The target is a bacterial two-component system response regulatory protein: MKILFIEDHPLKQAQINKFVVENFSDCQIESKNSYISGLKELIKNHSNYDVLLLDISMPNYDISSEDSGGDWMPLAGKNILKEMYLRDIPTKAIVVTMHGSFDDGTKITELDSELKKEFSDNYIGYVFYSQLNEDWKDKICQLLKTFEK

The starting binder is a nanobody, numbered sequentially rather than by an antibody scheme: DVQLVESGGGLVQAGGSLRLSCAASGFELSDHRLYWGRQAPGKGREWVSGIKGTGNRIAYASSVKGRFTISRDNAKNTLYLQMNNLKPEDTALYYCVKSDDGEFWQFLFVEEYFYWGQGTQVTVSS

Here is the predicted structure of the unmutated complex.
């Protein structure tokens, strides 16, 4: 199973990577840390991946010595799904978020309902990540088991 | 030569409507993904709406969904954005954008494989 993980939060990314690799044999995770780097990988290489793990909020570009990362994109993950829809990219997507609500006032339950309607070809569901509990571990395993060989 | 020329911007009161046009030359609209983007003063570029070249898939930013409608007229080679129930937050320079990322591997811009017009200003007064 090969996973593309589009996530900019280092601790969240490291914890999820560790858990998934430890609990799924022959699992490989490729990570991208911004909207643009994640989208470029999908456009070029989506056929190499079984599933996308996707955060909703991230910077526009990777931060480097030559680039400040651009603007913060509070709905970047939703915009990735829109681009996948416009481009006929069939990759299945799981949202992994730390937030119950977003900058536009949308709650995660409202977003889930919207994504299920609008992106039914791609969107599978969401995982609420918190450092305060381990509920996300069971949920992420439940969603990923359908891609296990 | 690819050219994108936006028009139809202006000053409008909140709750009003405007229709933006993007006249395209140098390519056929039906062969490309097309977008409307906007940039408010002192802000980064914001994705507004996109349309697949075949016209059968359309997407909107959450902030404009239900108020804005993207469309095209292939005979006039023109892309449109109908903007209804305008809010002060919609004040921006609006651009039409052509994507070439699937058909054309040029390192034209740090900002991807896009061609941009000069833009048309929309100002919404409260």

The site is largely helical. At the outset, binder Arg33 rests against target Leu86 and Arg87, close to the latter's like charge, while binder Tyr35 hydrogen-bonds to target Glu83. In CDR2, Lys52 and Arg57 form salt bridges with target Asp88, and framework Trp47 and Tyr60 meet target Lys82. All structures and effects described here are computed predictions for the interface, not measurements. Each variant is compared with its parent, the best design up to that point.

## Variant 1: positions 112 and 113

After Glu112→Asp + Tyr113→Leu, the predicted affinity for the target is higher. Neither original CDR3 residue holds a steady contact, whereas Asp112 hydrogen-bonds to target Tyr61 and Leu113 lies against target Leu39 and Lys40. The pose shifts, bringing framework Arg45, Trp47 and Ser62 to target Asp71, Asn79 and Glu114, respectively. The smaller side chains may let the loop settle closer, and both are carried forward.

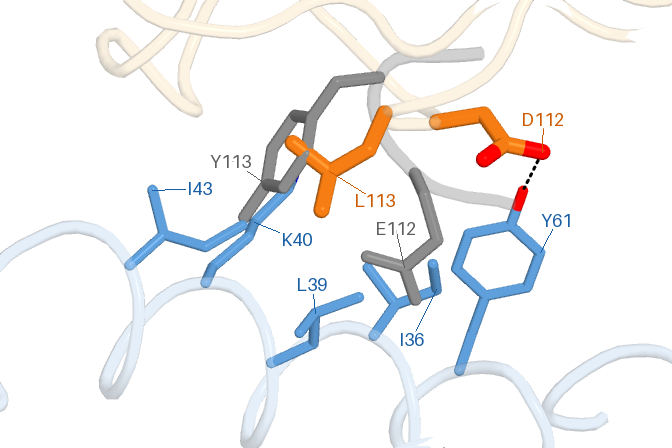
Tyr113→Leu and Glu112→Asp near target Leu39, Lys40 and Tyr61, with the old binder laid onto the new pose (old side chains gray, new ones orange, target residues blue). Each close-up shows one of several predicted models, with close polar atoms joined by dashes; a bond that most other predictions lack is treated as absent in the text.

## Variant 2: positions 59 and 105

Here Ala59→Met + Trp105→Tyr is examined, and modelled binding is diminished. In CDR2, Met59 exchanges alanine's contact with target Lys82 for Tyr85, Leu86 and Phe119. In CDR3, Tyr105 keeps target Lys44 but loses Ile43. Hydrogen bonds from framework Arg45, Trp47 and Tyr60 disappear, suggesting that the new packing comes at the framework's expense. The parent stays.

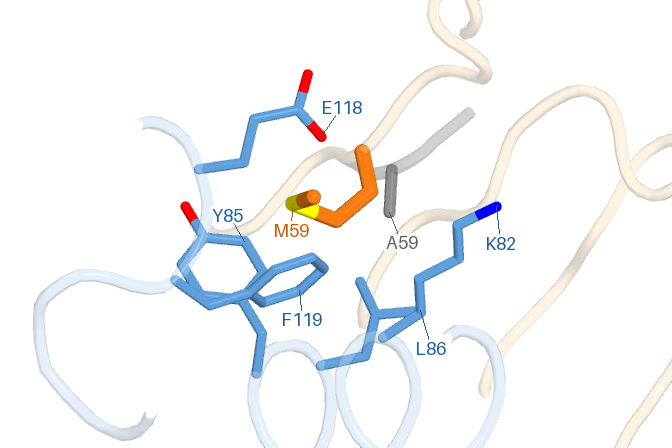
Ala59→Met among target Lys82, Tyr85, Leu86 and Phe119.

## Variant 3: position 108

With Leu108→Ile, binding drops sharply, according to the model. Leu108 in CDR3 has no steady target contact, and the variant cannot be placed reliably, so the contacts do not explain the loss. Leucine is kept.

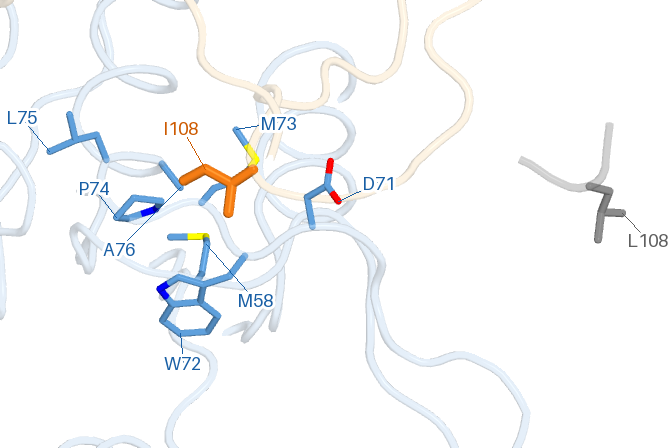
Leu108→Ile laid onto the parent's pose, with target Met58 and Asp71 through Ala76.

## Variant 4: positions 35 and 112

After Tyr35→Met + Asp112→Gln, the expected affinity is far lower. In the parent, Tyr35 of CDR1 hydrogen-bonds to target Glu83, and Asp112 of CDR3 to target Tyr61. Methionine lacks the hydroxyl, and glutamine alters both reach and charge, so either bond may suffer, but there is no dependable pose to confirm this. Neither substitution is retained.

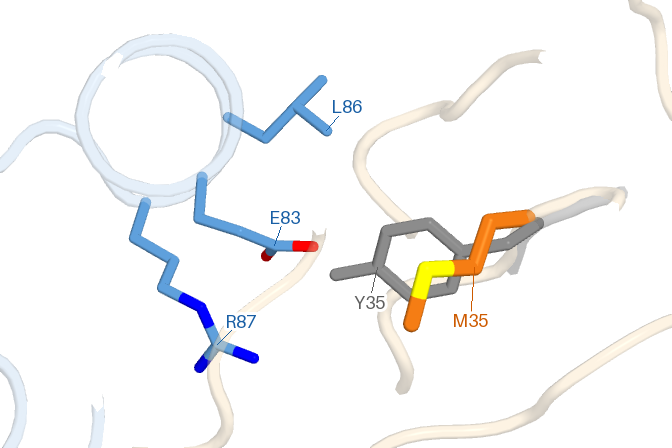
Tyr35→Met laid onto the parent's pose, beside target Glu83, Leu86 and Arg87.

## Variant 5: positions 50, 112 and 113

Gly50→Arg + Asp112→Ser + Leu113→Trp is examined next, and predicted binding is greatly diminished. In the parent, Gly50 of CDR2 grazes target Leu86, Asp112 bonds to target Tyr61, and Leu113 rests on target Leu39 and Lys40. Arginine and tryptophan may crowd these surfaces, although the variant's placement is too uncertain to tell. The parent is unchanged.

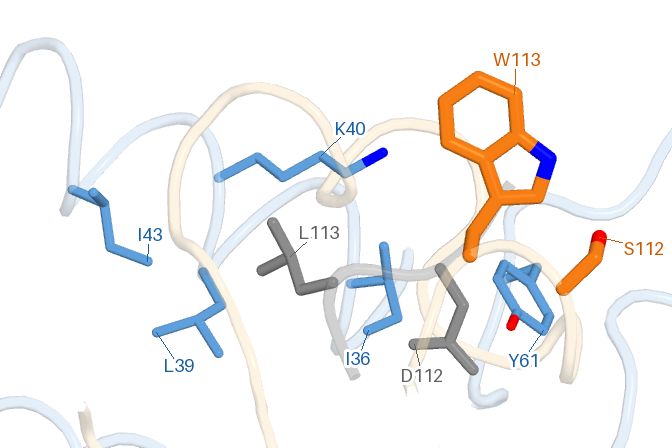
Leu113→Trp and Asp112→Ser laid onto the parent's pose, near target Leu39, Lys40 and Tyr61.

## Variant 6: positions 52, 57 and 114

With Lys52→Tyr + Arg57→Trp + Phe114→Asp, computed binding falls steeply. The aromatic replacements in CDR2 cannot reproduce the salt bridges to target Asp88, and Asp114 puts a charge where phenylalanine covers the hydrophobic target residues Ile36 and Leu39. Either change could be costly, but no credible pose emerges, and the variant is discarded.

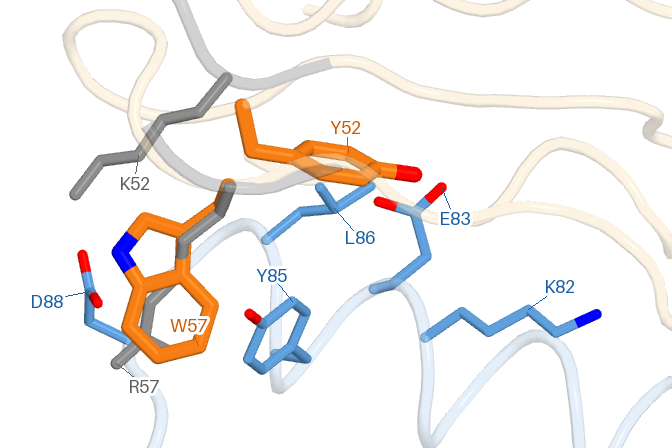
Arg57→Trp and Lys52→Tyr laid onto the parent's pose, near target Tyr85, Leu86 and Asp88.

## Variant 7: positions 35, 101 and 110

After Tyr35→Phe + Asp101→Leu + Val110→Thr, the predicted affinity is much lower. The binder gives up the hydroxyl that bonds to target Glu83 and the carboxylate that pairs with target Arg87, while the original Val110 only brushes target Lys40. The polar losses are plausible causes, though the variant has no reliable pose. The parent stays.

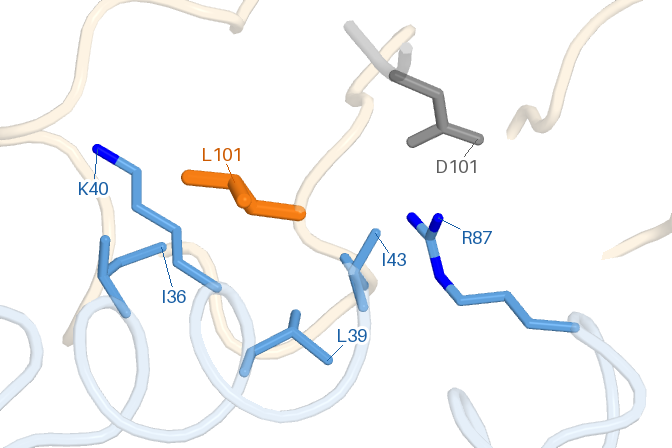
Asp101→Leu laid onto the parent's pose, near target Lys40, Ile43 and Arg87.

## Variant 8: position 99

Here Ser99→Asp is examined alone, and modelled binding is enhanced. This CDR3 position only skims target Arg87 before and after, and binder Phe114 loses its contact with target Ile36, so direct contacts do not account for the gain. A negative charge near the arginine may help through longer-range attraction. Asp99 is carried forward.

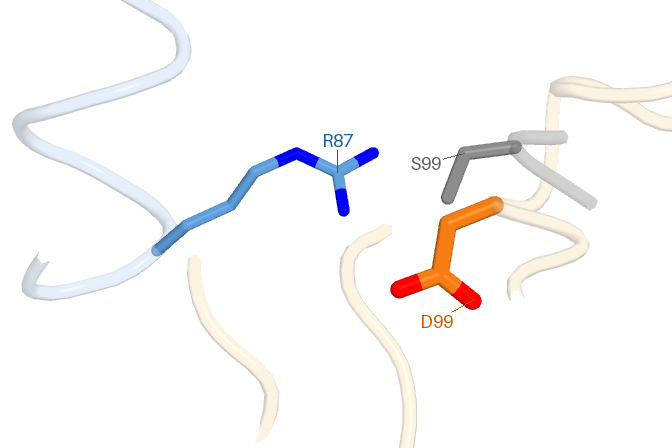
Ser99→Asp beside target Arg87.

## Variant 9: positions 28, 101 and 111

With Glu28→Thr + Asp101→Val + Glu111→Asp, binding rises in the model. Binder Asp101 lies against target Ile43 and pairs with Arg87, whereas Val101 touches both only lightly and binder Asp99 takes over the salt bridge. Position 111, previously unengaged, gains a backbone hydrogen bond to target Lys40, while position 28 in CDR1 has no steady contact either way. The handover probably makes the acid at 101 dispensable. All three substitutions enter the parent.

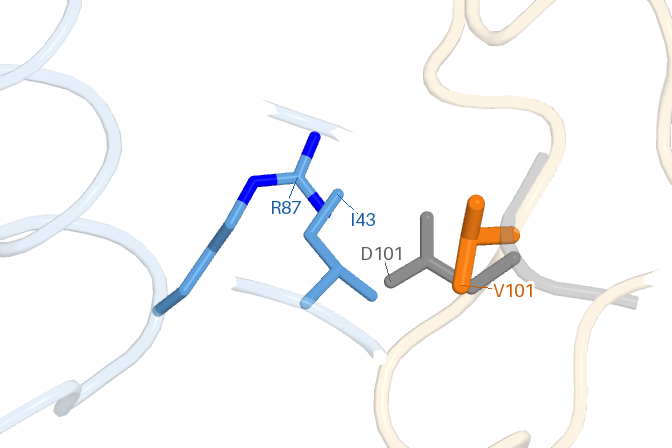
Asp101→Val with target Ile43 and Arg87.

## Variant 10: position 113

After Leu113→Tyr, the computed affinity is far lower. Leucine contacts target Leu39, Lys40 and Ile43, but tyrosine keeps only Lys40, and binder Tyr35 loses target Leu86. This reversion isolates position 113 and suggests that the helical patch suits a compact aliphatic side chain better than a long, polar-tipped aromatic one. Leu113 remains.

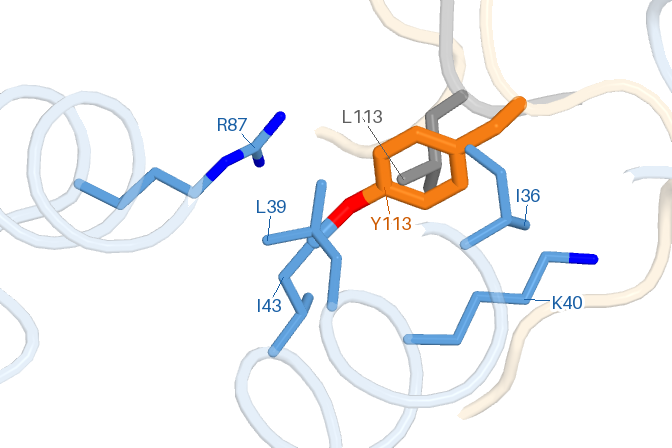
Leu113→Tyr near target Ile36, Leu39, Lys40, Ile43 and Arg87.

## Variant 11: positions 35, 108 and 112

Tyr35→Lys + Leu108→Phe + Asp112→Glu is examined here, and expected binding is diminished. Lys35 forms a salt bridge with target Glu83 but lacks tyrosine's packing against Glu83 and Leu86. Phe108 loses leucine's contact with target Lys44, and Glu112 loses a marginal one with target Tyr61. The new charge pair apparently does not repay these combined losses, and the parent stands.

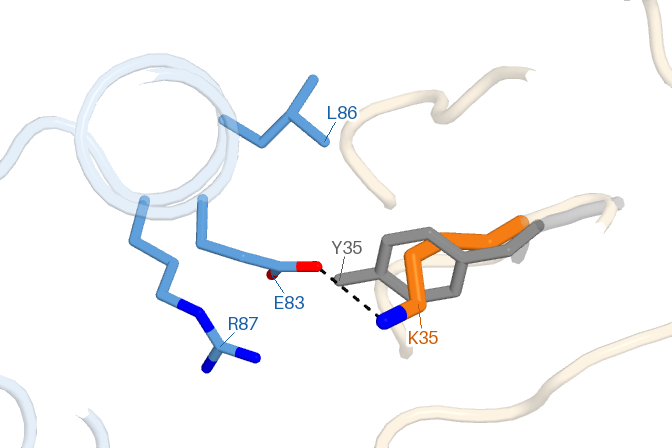
Tyr35→Lys beside target Glu83, Leu86 and Arg87.

## Variant 12: positions 57, 105 and 106

With Arg57→Lys + Trp105→Ser + Gln106→Thr, predicted binding rises. Lys57 preserves arginine's packing against target Tyr85, its hydrogen bond to that residue's backbone and its salt bridge with target Asp88. Positions 105 and 106 have no steady contact in either this parent or the variant, and target Leu86 exchanges binder Tyr35 for Lys52. These small differences leave the gain unexplained. All three substitutions are carried forward.

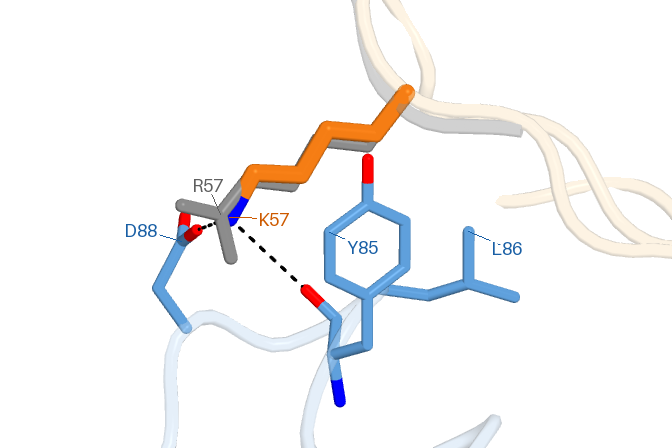
Arg57→Lys with target Tyr85, Leu86 and Asp88.

## Variant 13: positions 33, 51 and 111

After Arg33→Tyr + Ile51→Arg + Asp111→Glu, the modelled affinity is much lower. Tyr33 retains the packing against target Leu86 and Arg87 without the like charge, and binder Tyr35 gains a hydrogen bond to that arginine. Position 51 still only grazes target Leu86. However, Glu111 loses the backbone bond to target Lys40, binder Trp47 and Lys52 leave target Leu86, and binder Phe114 leaves target Glu83. This dispersed loosening may outweigh any relief of repulsion. The variant is not kept.

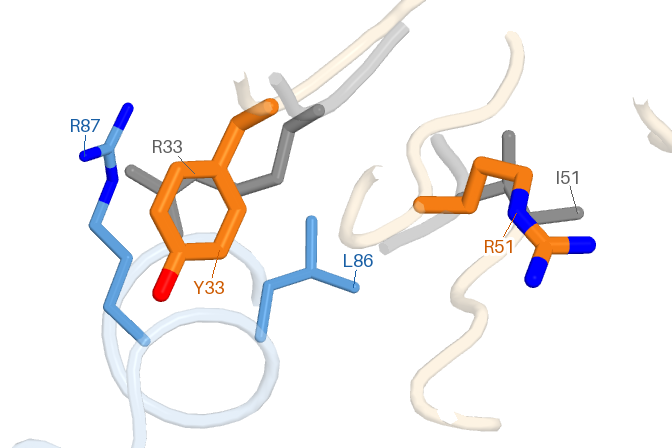
Arg33→Tyr and Ile51→Arg near target Leu86 and Arg87.

## Variant 14: position 108

Leu108→Ile is examined again in the present parent, and predicted binding is essentially unaffected. Isoleucine reaches target Lys40, whereas leucine has no steady partner, but the contact brings no evident benefit. The contrast with variant 3 suggests that the substitution's effect depends on the surrounding sequence. The parent keeps Leu108.

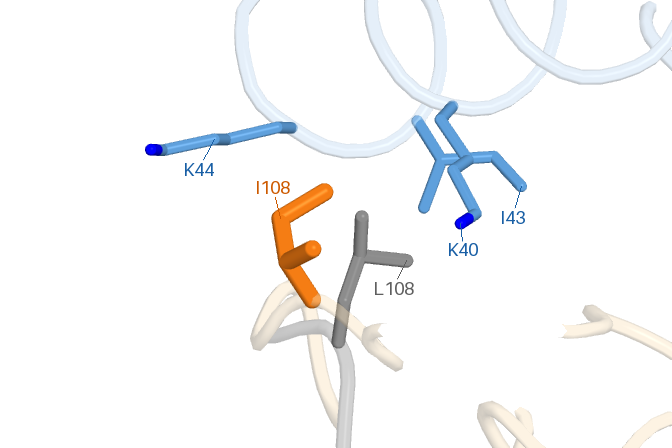
Leu108→Ile near target Lys40, Ile43 and Lys44.

## Variant 15: position 113

When Leu113→Tyr is tried in this parent, computed binding drops sharply. Tyrosine again forfeits target Leu39 and Ile43. Binder Asp111 also loses its backbone bond to target Lys40, and binder Trp47 and Lys52 lose target Leu86, suggesting that a poor fit here spreads across the interface. Leucine is retained.

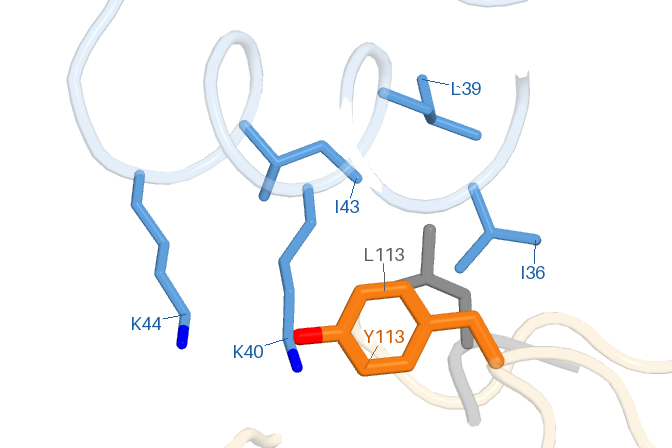
Leu113→Tyr near target Ile36, Leu39, Lys40, Ile43 and Lys44.

## The final design and the target's preferences

The best design overall is variant 12, predicted to bind far better than the starting nanobody and modelled with a confident interface: DVQLVESGGGLVQAGGSLRLSCAASGFTLSDHRLYWGRQAPGKGREWVSGIKGTGNKIAYASSVKGRFTISRDNAKNTLYLQMNNLKPEDTALYYCVKDDVGEFSTFLFVDDLFYWGQGTQVTVSS

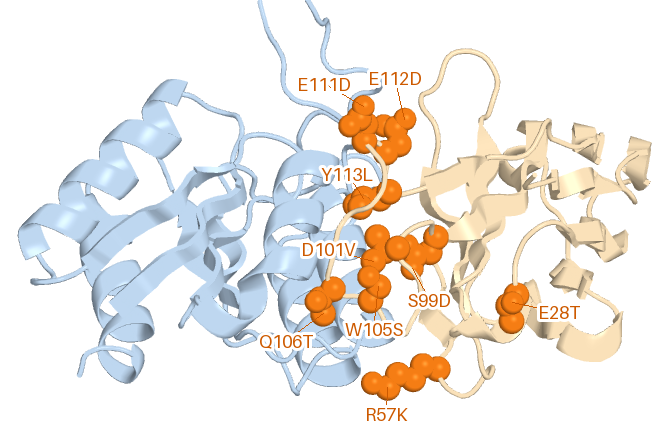
The final complex, with the target pale blue, the binder pale orange and side chains that differ from the start as orange spheres.

The predictions favor hydrophobic CDR3 side chains against target Ile36, Leu39 and Ile43, supplied by binder Val101, Leu113 and Phe114. Leucine at 113 has the firmest support. Short acidic residues are favored nearby: Asp99 pairs with target Arg87, Asp111 makes a backbone hydrogen bond to target Lys40, and Asp112 bonds to target Tyr61. Of these, only Asp99 is tested alone.

Across the rest of the site, the favored design keeps tyrosine at binder position 35 for target Glu83, and positive side chains at 52 and 57 for target Asp88. Binder Arg33, Trp47 and the small Ala59 surround target Leu86, while framework Arg45, Tyr60 and Ser62 add hydrogen bonds.

The predictions argue most clearly against tyrosine at 113. On the weaker evidence of combined substitutions, they also disfavor bulk at 50 or 59, replacing Tyr35, aromatic residues at 52 and 57, a charge at 114, and longer side chains at 111 or 112.